The target is a ribosomal protein S18-alanine N-acetyltransferase from Methanomicrobiales.

Target sequence: MMPLQLTILRAQPSDIPQIVGIEMVAFVDPWDEMTLRETLNCFPETFFVAKTNGDLVGFIVGGIEDTGEEVYGHIMNFAVAPRCRRRGVGRHLLRRLEQEYAILGANGIQLEVRVSNTVAQEFYHSLGYREVFQVASYYSNGEDALVMMKWFRF

Starting binder: MSREEEEEKFLKEKYDALQELKRVRKRKKRNGSSEEDDKRIEEIEEELQENFGVPDQVISINDEPQQVAY

The two are predicted to dock like this:
Amino acid sequence: MMPLQLTILRAQPSDIPQIVGIEMVAFVDPWDEMTLRETLNCFPETFFVAKTNGDLVGFIVGGIEDTGEEVYGHIMNFAVAPRCRRRGVGRHLLRRLEQEYAILGANGIQLEVRVSNTVAQEFYHSLGYREVFQVASYYSNGEDALVMMKWFRF
Amino acid sequence: MSREEEEEKFLKEKYDALQELKRVRKRKKRNGSSEEDDKRIEEIEEELQENFGVPDQVISINDEPQQVAY
Repeated sequence: MMPLQLTILRAQPSDIPQIVGIEMVAFVDPWDEMTLRETLNCFPETFFVAKTNGDLVGFIVGGIEDTGEEVYGHIMNFAVAPRCRRRGVGRHLLRRLEQEYAILGANGIQLEVRVSNTVAQEFYHSLGYREVFQVASYYSNGEDALVMMKWFRF
Repeated sequence: MSREEEEEKFLKEKYDALQELKRVRKRKKRNGSSEEDDKRIEEIEEELQENFGVPDQVISINDEPQQVAY
């Protein structure tokens, strides 16, 4: 399998149709286009896309939670096109987002993942995220979420 | 209590508030408008924003975050 040559870029509004395409094939309960556009409007600095040969092959978006005293990153949505999985796309996207959160002074990064999504759980674990607790019936279908966290060292 | 334990407790309190907000919104949808439910929703939304820094836009989104890495 040939290595991908990836470019990681900040998402632009013109990327949204391709992002919707990936979202809809990646999830059984995808975000709609309006939610993706609103999220880009709110968090343009922490919304990235991965491209190879001009094709958009993945995206990641995180929010910023500022308590007035501390800042936390919150990964909200993250998907890689099925044909490009297990080729480093997810790792490059996540590392770029983590770099931006570090620049913003975030204390750590939080996320939720379905308890059934063991592939994503192992991916995050390999990148230094750890399980902190489980939330009952977090997803609309009644599935629990596993909350995972990565702390930036001081 | 360690710094990590304090931050984990803080994070858990946020999710408790989010889950309570979900419960009250479901009750309101099922039972119709009530002044008590409306006030409770407003209190939780304010708590999420002021105490936990959750942006108003995130509070209003119906969809939950989804994760697929591989």

Nothing here has been tested at the bench: the structures and all effects on binding are a model's predictions.

The first mutant puts methionine in place of the binder's Leu11 and proline in place of its Glu50, and it ranks far worse than the starting design. Leu11, in the first helix, lies against the target's Gln110 and Phe133, while Glu50, in the second, only grazes the target's Thr67. The mutant cannot be placed reliably. Proline lacks a backbone amide hydrogen and may break its helix, though the two effects cannot be separated.

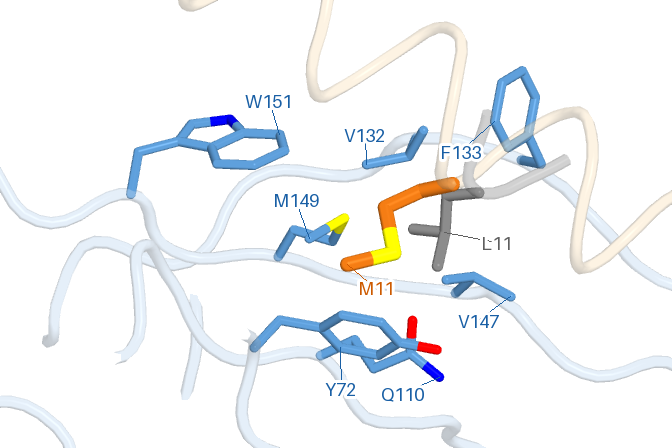
Methionine in place of Leu11 near the target's Gln110 and Phe133, with the old side chain gray, the new one orange and target residues blue. Only one of the repeated predictions is pictured each time, with dashes for its possible hydrogen bonds; the description keeps to bonds found in a majority of the models.

With serine in place of Gly53 and glycine in place of Tyr70, the modelled interface deteriorates sharply and no dependable pose remains. The original Gly53, in a loop, makes a backbone hydrogen bond to the target's Asp66, and the terminal Tyr70 rests on the target's Arg86 and Phe123. Serine may restrict the loop's shape, while glycine removes the ring altogether.

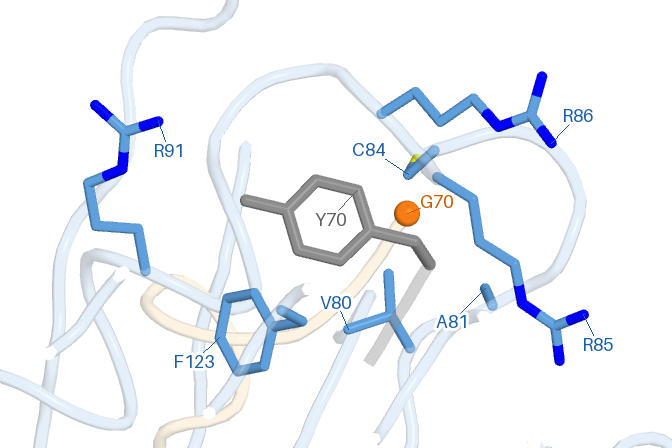
Glycine in place of Tyr70, laid onto the earlier pose near the target's Arg86 and Phe123.

Leucine in place of Gln57, together with histidine in place of Gln67, is predicted to stabilize the complex. In the third helix, Gln57 touches the target's Cys42, whereas leucine also reaches Glu38, Thr39 and Phe43, a patch that plausibly suits a nonpolar side chain. In the binder's C-terminal strand, histidine trades hydrogen bonds with the target's Ile75, Glu112 and Asn117 for packing against its Val113. Either could be responsible, and both are carried forward in the best design so far.

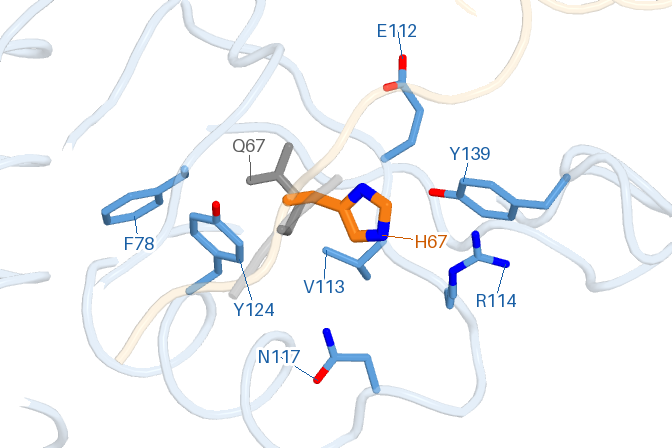
Histidine in place of Gln67, among the target's Glu112, Val113 and Asn117.

Predicted affinity falls with alanine in place of Tyr15 and valine in place of Pro65. From the first helix, Tyr15 hydrogen-bonds to the target's Glu112 and packs against it and Phe133, Val135, Tyr138 and Val147. Alanine reaches only Phe133. Loop position 65 makes marginal contact with either side chain, so the missing ring is the likelier cause.

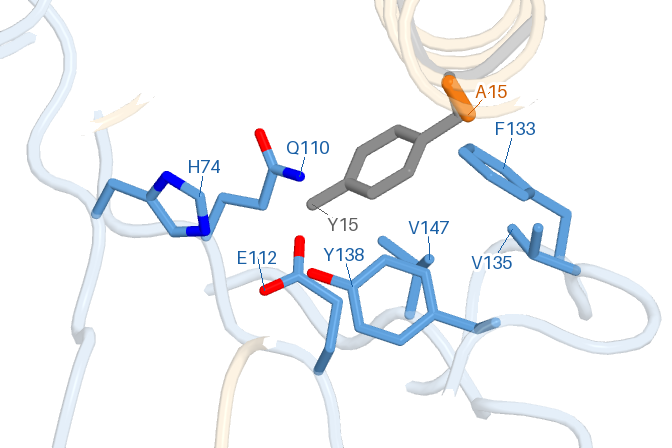
Alanine in place of Tyr15, with the target's Glu112, Phe133, Val135, Tyr138 and Val147.

A mutant with isoleucine in place of Glu4 and asparagine in place of Ile61 is superior by the score. Glu4, early in the first helix, has no persistent partner, but isoleucine finds the target's Phe154, a natural match for a hydrocarbon side chain. Asparagine, in the third helix, gives up packing on the target's Trp31 and barely reaches Thr35. Meanwhile the binder's His67 gains a hydrogen bond to that tryptophan and backbone pairing with the target's Phe78. The gain could arise at either end, and this mutant becomes the best design so far.

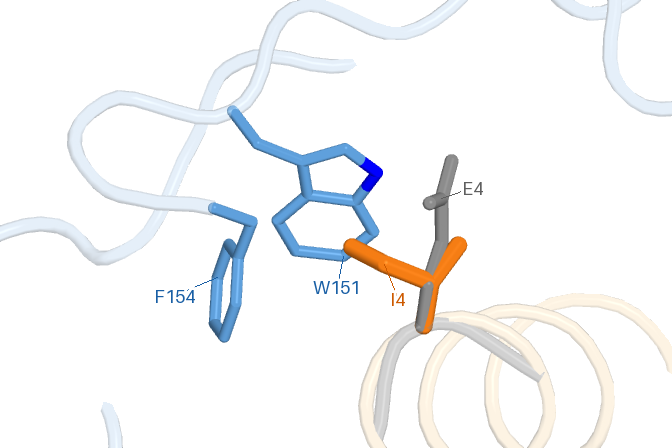
Isoleucine in place of Glu4, beside the target's Trp151 and Phe154.

Methionine in place of Ile4 and serine in place of Gln66 leave predicted affinity essentially unchanged. Methionine still meets the target's Phe154. In the loop before the strand, Gln66 lies against the target's His74, Met76 and Glu112, and serine keeps only Met76. Both positions seem to allow some variation, but neither substitution is kept.

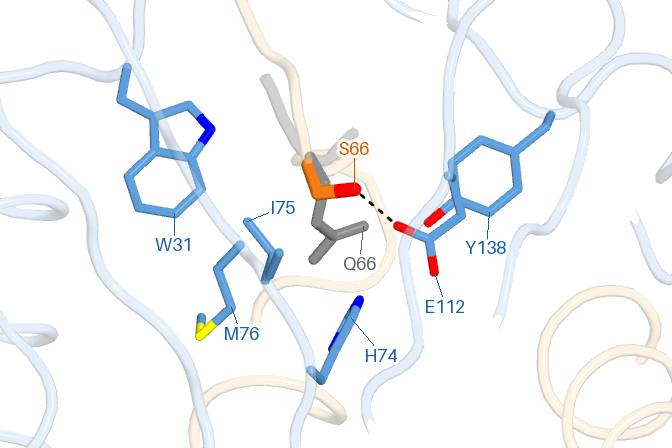
Serine in place of Gln66, near the target's His74, Met76 and Glu112.

Aspartate in place of Glu7, with alanine in place of Val58, is predicted to destabilize the complex. Glu7, in the first helix, hydrogen-bonds to the target's Tyr72 and packs on both Tyr72 and Trp151. The shorter aspartate keeps the bond but loses the packing on Tyr72. Alanine drops the third helix's faint contact with the target's Met76, and the binder's His67 loses hold of the target's Trp31. Several small losses may add up.

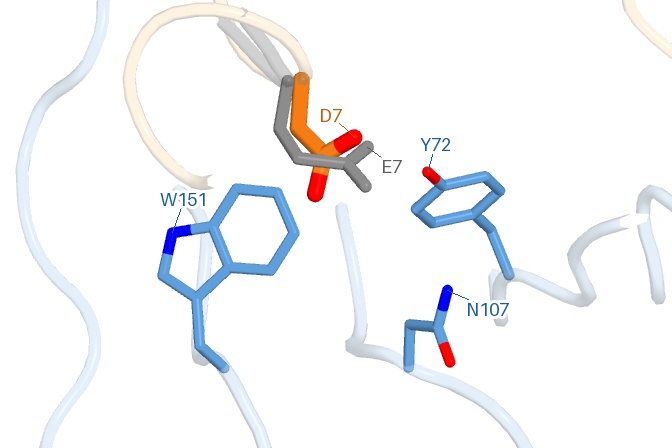
Aspartate in place of Glu7, with the target's Tyr72 and Trp151.

The mutant carrying tyrosine in place of Phe10 and tryptophan in place of Tyr15 ranks much worse. At position 10, also in the first helix, the ring keeps the target's Tyr72 but loses Thr67. Tryptophan hydrogen-bonds to the target's Gln110 instead of Glu112 and no longer touches Val135. The larger ring may fit this site poorly.

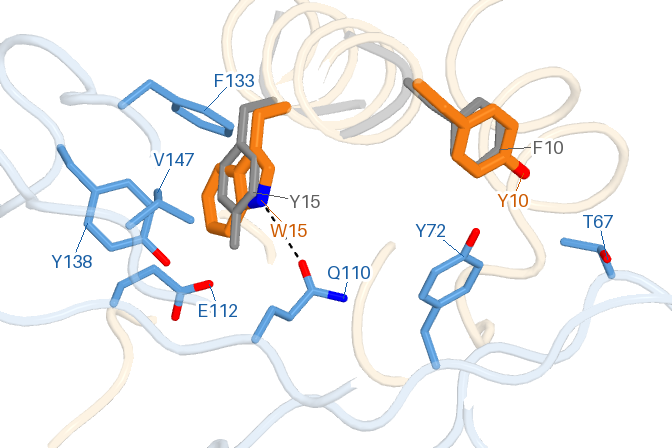
Tyrosine in place of Phe10 and tryptophan in place of Tyr15, with the target's Thr67, Tyr72, Gln110 and Glu112.

Proline in place of Leu11 and glutamate in place of Ala69 make predicted affinity fall steeply, leaving the pose uncertain. Ala69, in the strand, touches the target's Phe27 and pairs through its backbone with Phe78 and Val80. A charge is probably unwelcome in those nonpolar surroundings, and proline could both kink the first helix and undo leucine's packing.

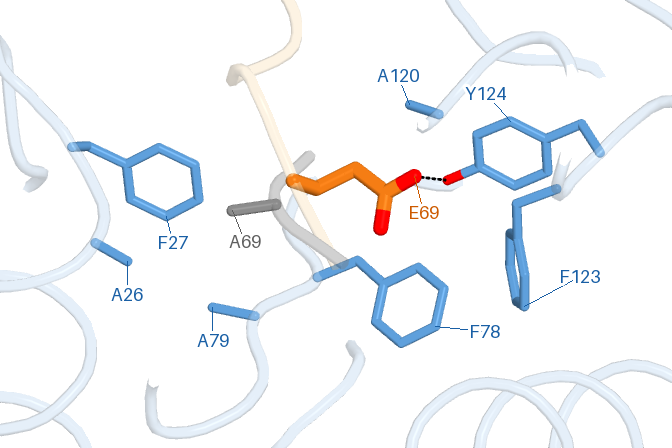
Glutamate in place of Ala69, near the target's Phe27, Phe78 and Phe123.

With alanine in place of Lys14 and histidine in place of Gln66, the mutant is far inferior by the score. Lys14 extends from the first helix to form a salt bridge with the target's Glu65 and a hydrogen bond with Gln110, and alanine makes neither. Histidine keeps the target's Met76 and Glu112 but loses His74. Since the earlier serine mutant lost that contact without penalty, suspicion falls on removing the lysine.

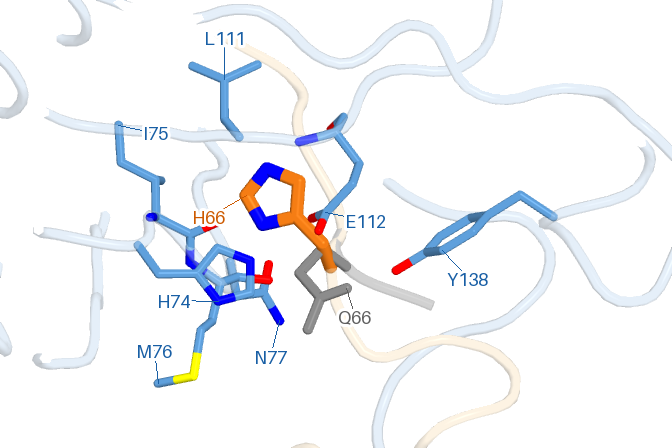
Histidine in place of Gln66, among the target's His74, Met76 and Glu112.

The modelled interface deteriorates greatly with histidine in place of Lys14 and arginine in place of Phe52. Histidine, shorter than lysine and mostly uncharged, finds no lasting partner. At the end of the second helix, arginine exchanges slight contacts with the target's Glu65 and Thr67 for one with Asp66, and the binder shifts position. The result again suggests that the salt bridge matters, although arginine may share the blame.

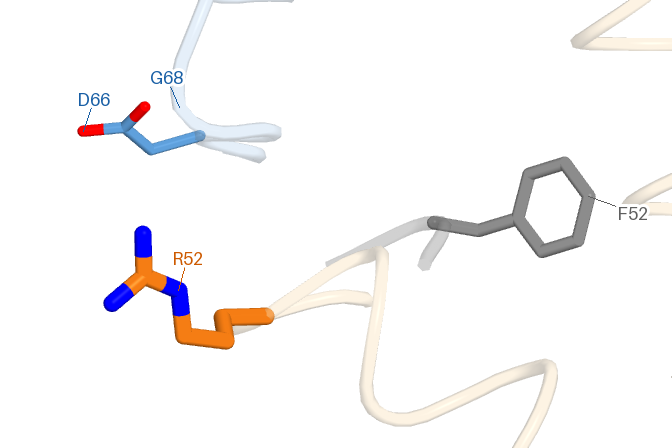
Arginine in place of Phe52 near the target's Asp66, with the old binder laid onto the new pose.

Arginine in place of Glu7 and arginine in place of Lys12 give a mutant that ranks worse. Arg7 gains a salt bridge to the target's Glu70 but loses the hydrogen bond to Tyr72, from which the binder's Phe10 also parts. Position 12, in the same helix, touches the target's Phe133 either way. As with aspartate, a disturbed fit around Tyr72 may be the cost.

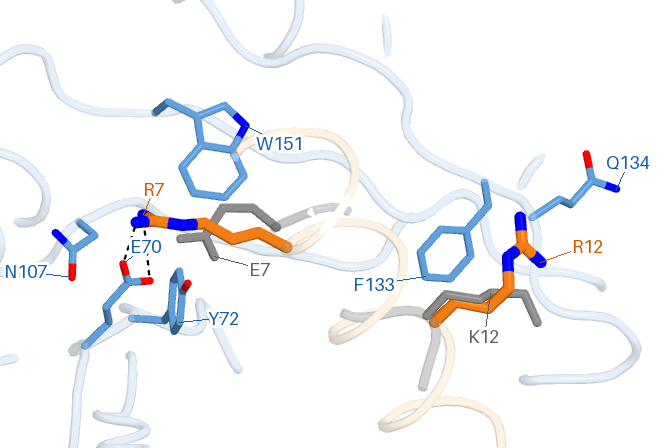
Arginine in place of both Glu7 and Lys12, with the target's Glu70, Tyr72, Phe133 and Trp151.

Phenylalanine in place of Tyr15 and leucine in place of Val54 are predicted to destabilize the complex. Phenylalanine preserves the ring's packing but cannot hydrogen-bond to the target's Glu112. Leucine, in a loop, makes fuller contact with the target's Glu65. The hydroxyl appears useful, though the binder's His67 also loses its pairing with the target's Phe78.

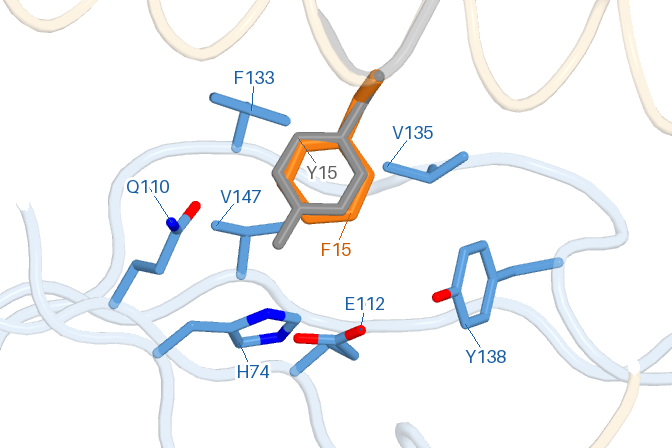
Phenylalanine in place of Tyr15, with the target's Glu112, Phe133 and Tyr138.

With arginine in place of His67 and glutamine in place of Tyr70, the mutant ranks about level with the best design so far. His67 lies against the target's Phe27 and Asp29 to Trp31, and pairs through its backbone with Met76 and Phe78. Arginine moves to the target's Thr35. Gln70 leaves the target's Phe123, hydrogen-bonds to Glu23 and takes over many of histidine's partners, which may explain the even result. The substitutions are not retained.

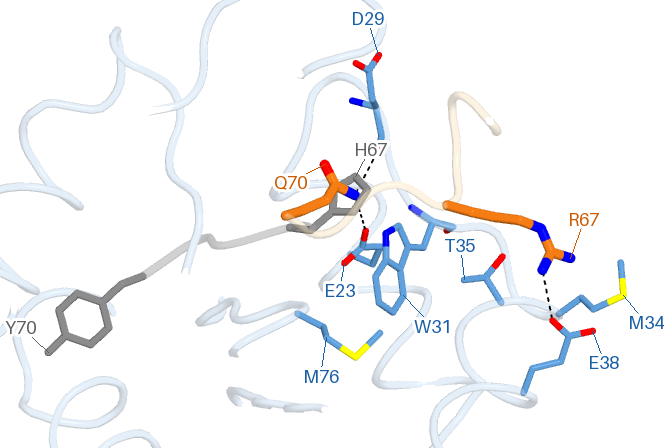
Arginine in place of His67 and glutamine in place of Tyr70 near the target's Glu23, Trp31 and Thr35, with the old binder laid onto the new pose.

Leucine in place of Arg3, combined with tyrosine in place of Phe10, is inferior by the score. Position 3, at the start of the first helix, touches the target's Phe154 with either side chain. Tyr10 again loses the target's Thr67, hinting that its hydroxyl is poorly accommodated, and the strand also loses hydrogen bonds to the target's Trp31 and Val80.

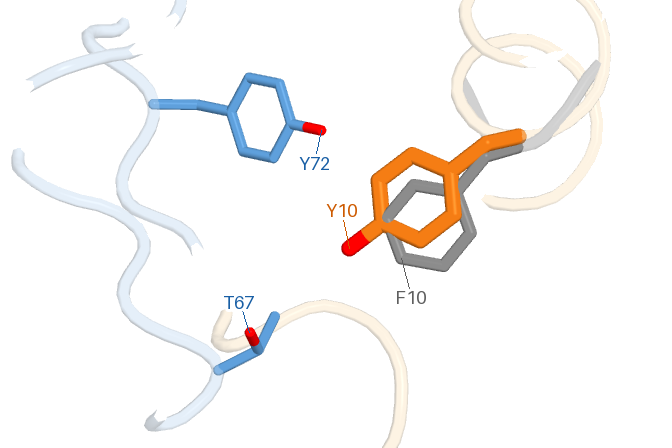
Tyrosine in place of Phe10, beside the target's Thr67 and Tyr72.

Predicted affinity drops heavily with proline in place of Arg3 and aspartate in place of Tyr15, and the binder has no reliable placement. Aspartate would remove the ring and bring a negative charge toward the target's Glu112. That seems more damaging than a proline so near the start of a helix, though neither is tested alone.

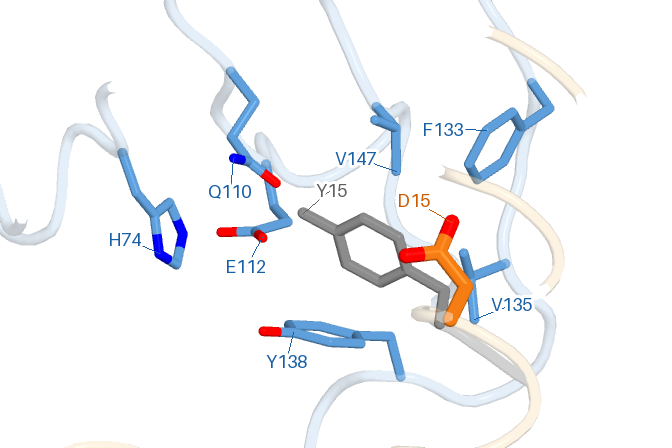
Aspartate in place of Tyr15, laid onto the earlier pose near the target's Glu112 and Phe133.

Proline in place of Glu50 and methionine in place of Gln66 rank far worse, with no trustworthy pose. Glu50 scarcely contacts the target, yet both mutants with proline there lose their placement. Damage to the second helix is a plausible explanation, although methionine may also disturb the fit against the target's His74, Met76 and Glu112.

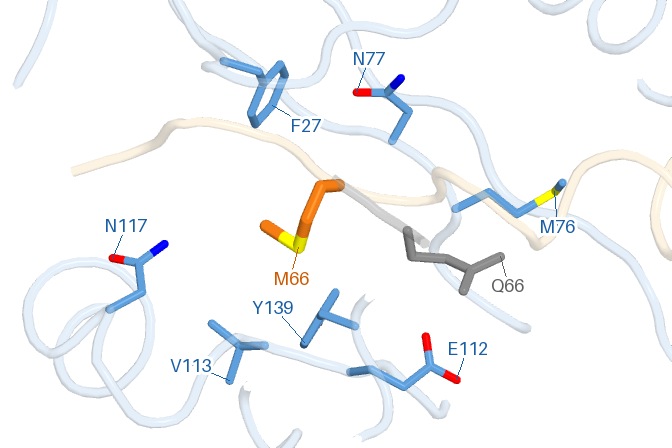
Methionine in place of Gln66, laid onto the earlier pose near the target's Met76 and Glu112.

Tyrosine in place of Lys12 and lysine in place of Gly53 are predicted to destabilize the complex severely. Tyrosine keeps the contact with the target's Phe133. Lysine rests on the target's Asp66 and Thr67, but glycine's backbone hydrogen bond to Asp66 is gone. Together with the serine mutant, this suggests that the loop needs glycine's conformational freedom.

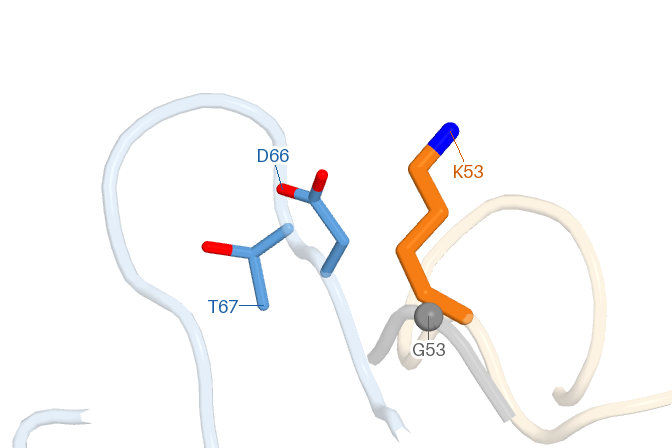
Lysine in place of Gly53, beside the target's Asp66 and Thr67.

Alanine in place of Pro55 and isoleucine in place of Val68 make no appreciable difference to the score, and are not adopted. Alanine, in the loop, still touches the target's Phe43. Isoleucine, in the strand, keeps the target's Phe78 and Tyr124, though the backbone hydrogen bond to Asn117 is lost. Similar nonpolar packing probably explains the tolerance.

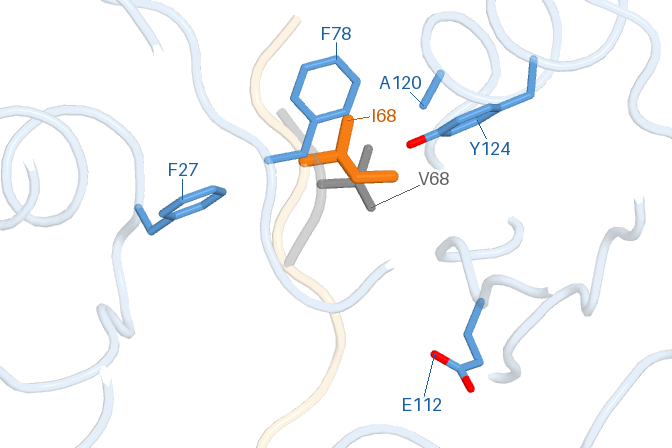
Isoleucine in place of Val68, near the target's Phe78 and Tyr124.

The best design overall carries Ile4, Leu57, Asn61 and His67. It ranks better than the starting binder, and its interface is predicted with confidence.

Final binder: MSRIEEEEKFLKEKYDALQELKRVRKRKKRNGSSEEDDKRIEEIEEELQENFGVPDLVISNNDEPQHVAY

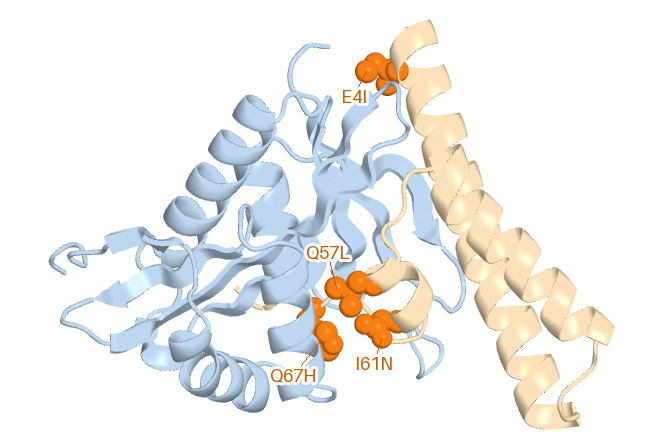
The final complex, with the target pale blue, the binder pale orange and the side chains that differ from the start as orange spheres.

Although every substitution was tried as part of a pair, the predictions favor a consistent pattern. The binder's first helix should present tyrosine at 15, packing by the target's Phe133 and Tyr138 and bonding to Glu112, and lysine at 14 for the target's Glu65. Glutamate at 7, phenylalanine at 10 and leucine at 11 suit the surface formed by the target's Tyr72, Trp151 and Phe133. Nonpolar side chains fit at 4, against the target's Phe154, and at 57, by its Cys42 and Phe43. Glycine is preferred at 53. The C-terminal strand should pair with the target's backbone from Met76 to Val80, with valine or isoleucine at 68 and alanine at 69, while 66, 67 and 70 allow some variation. The predictions argue against proline within helices, an acidic residue at 15 or 69, and replacements for Lys14 or Tyr15 that give up their polar contacts.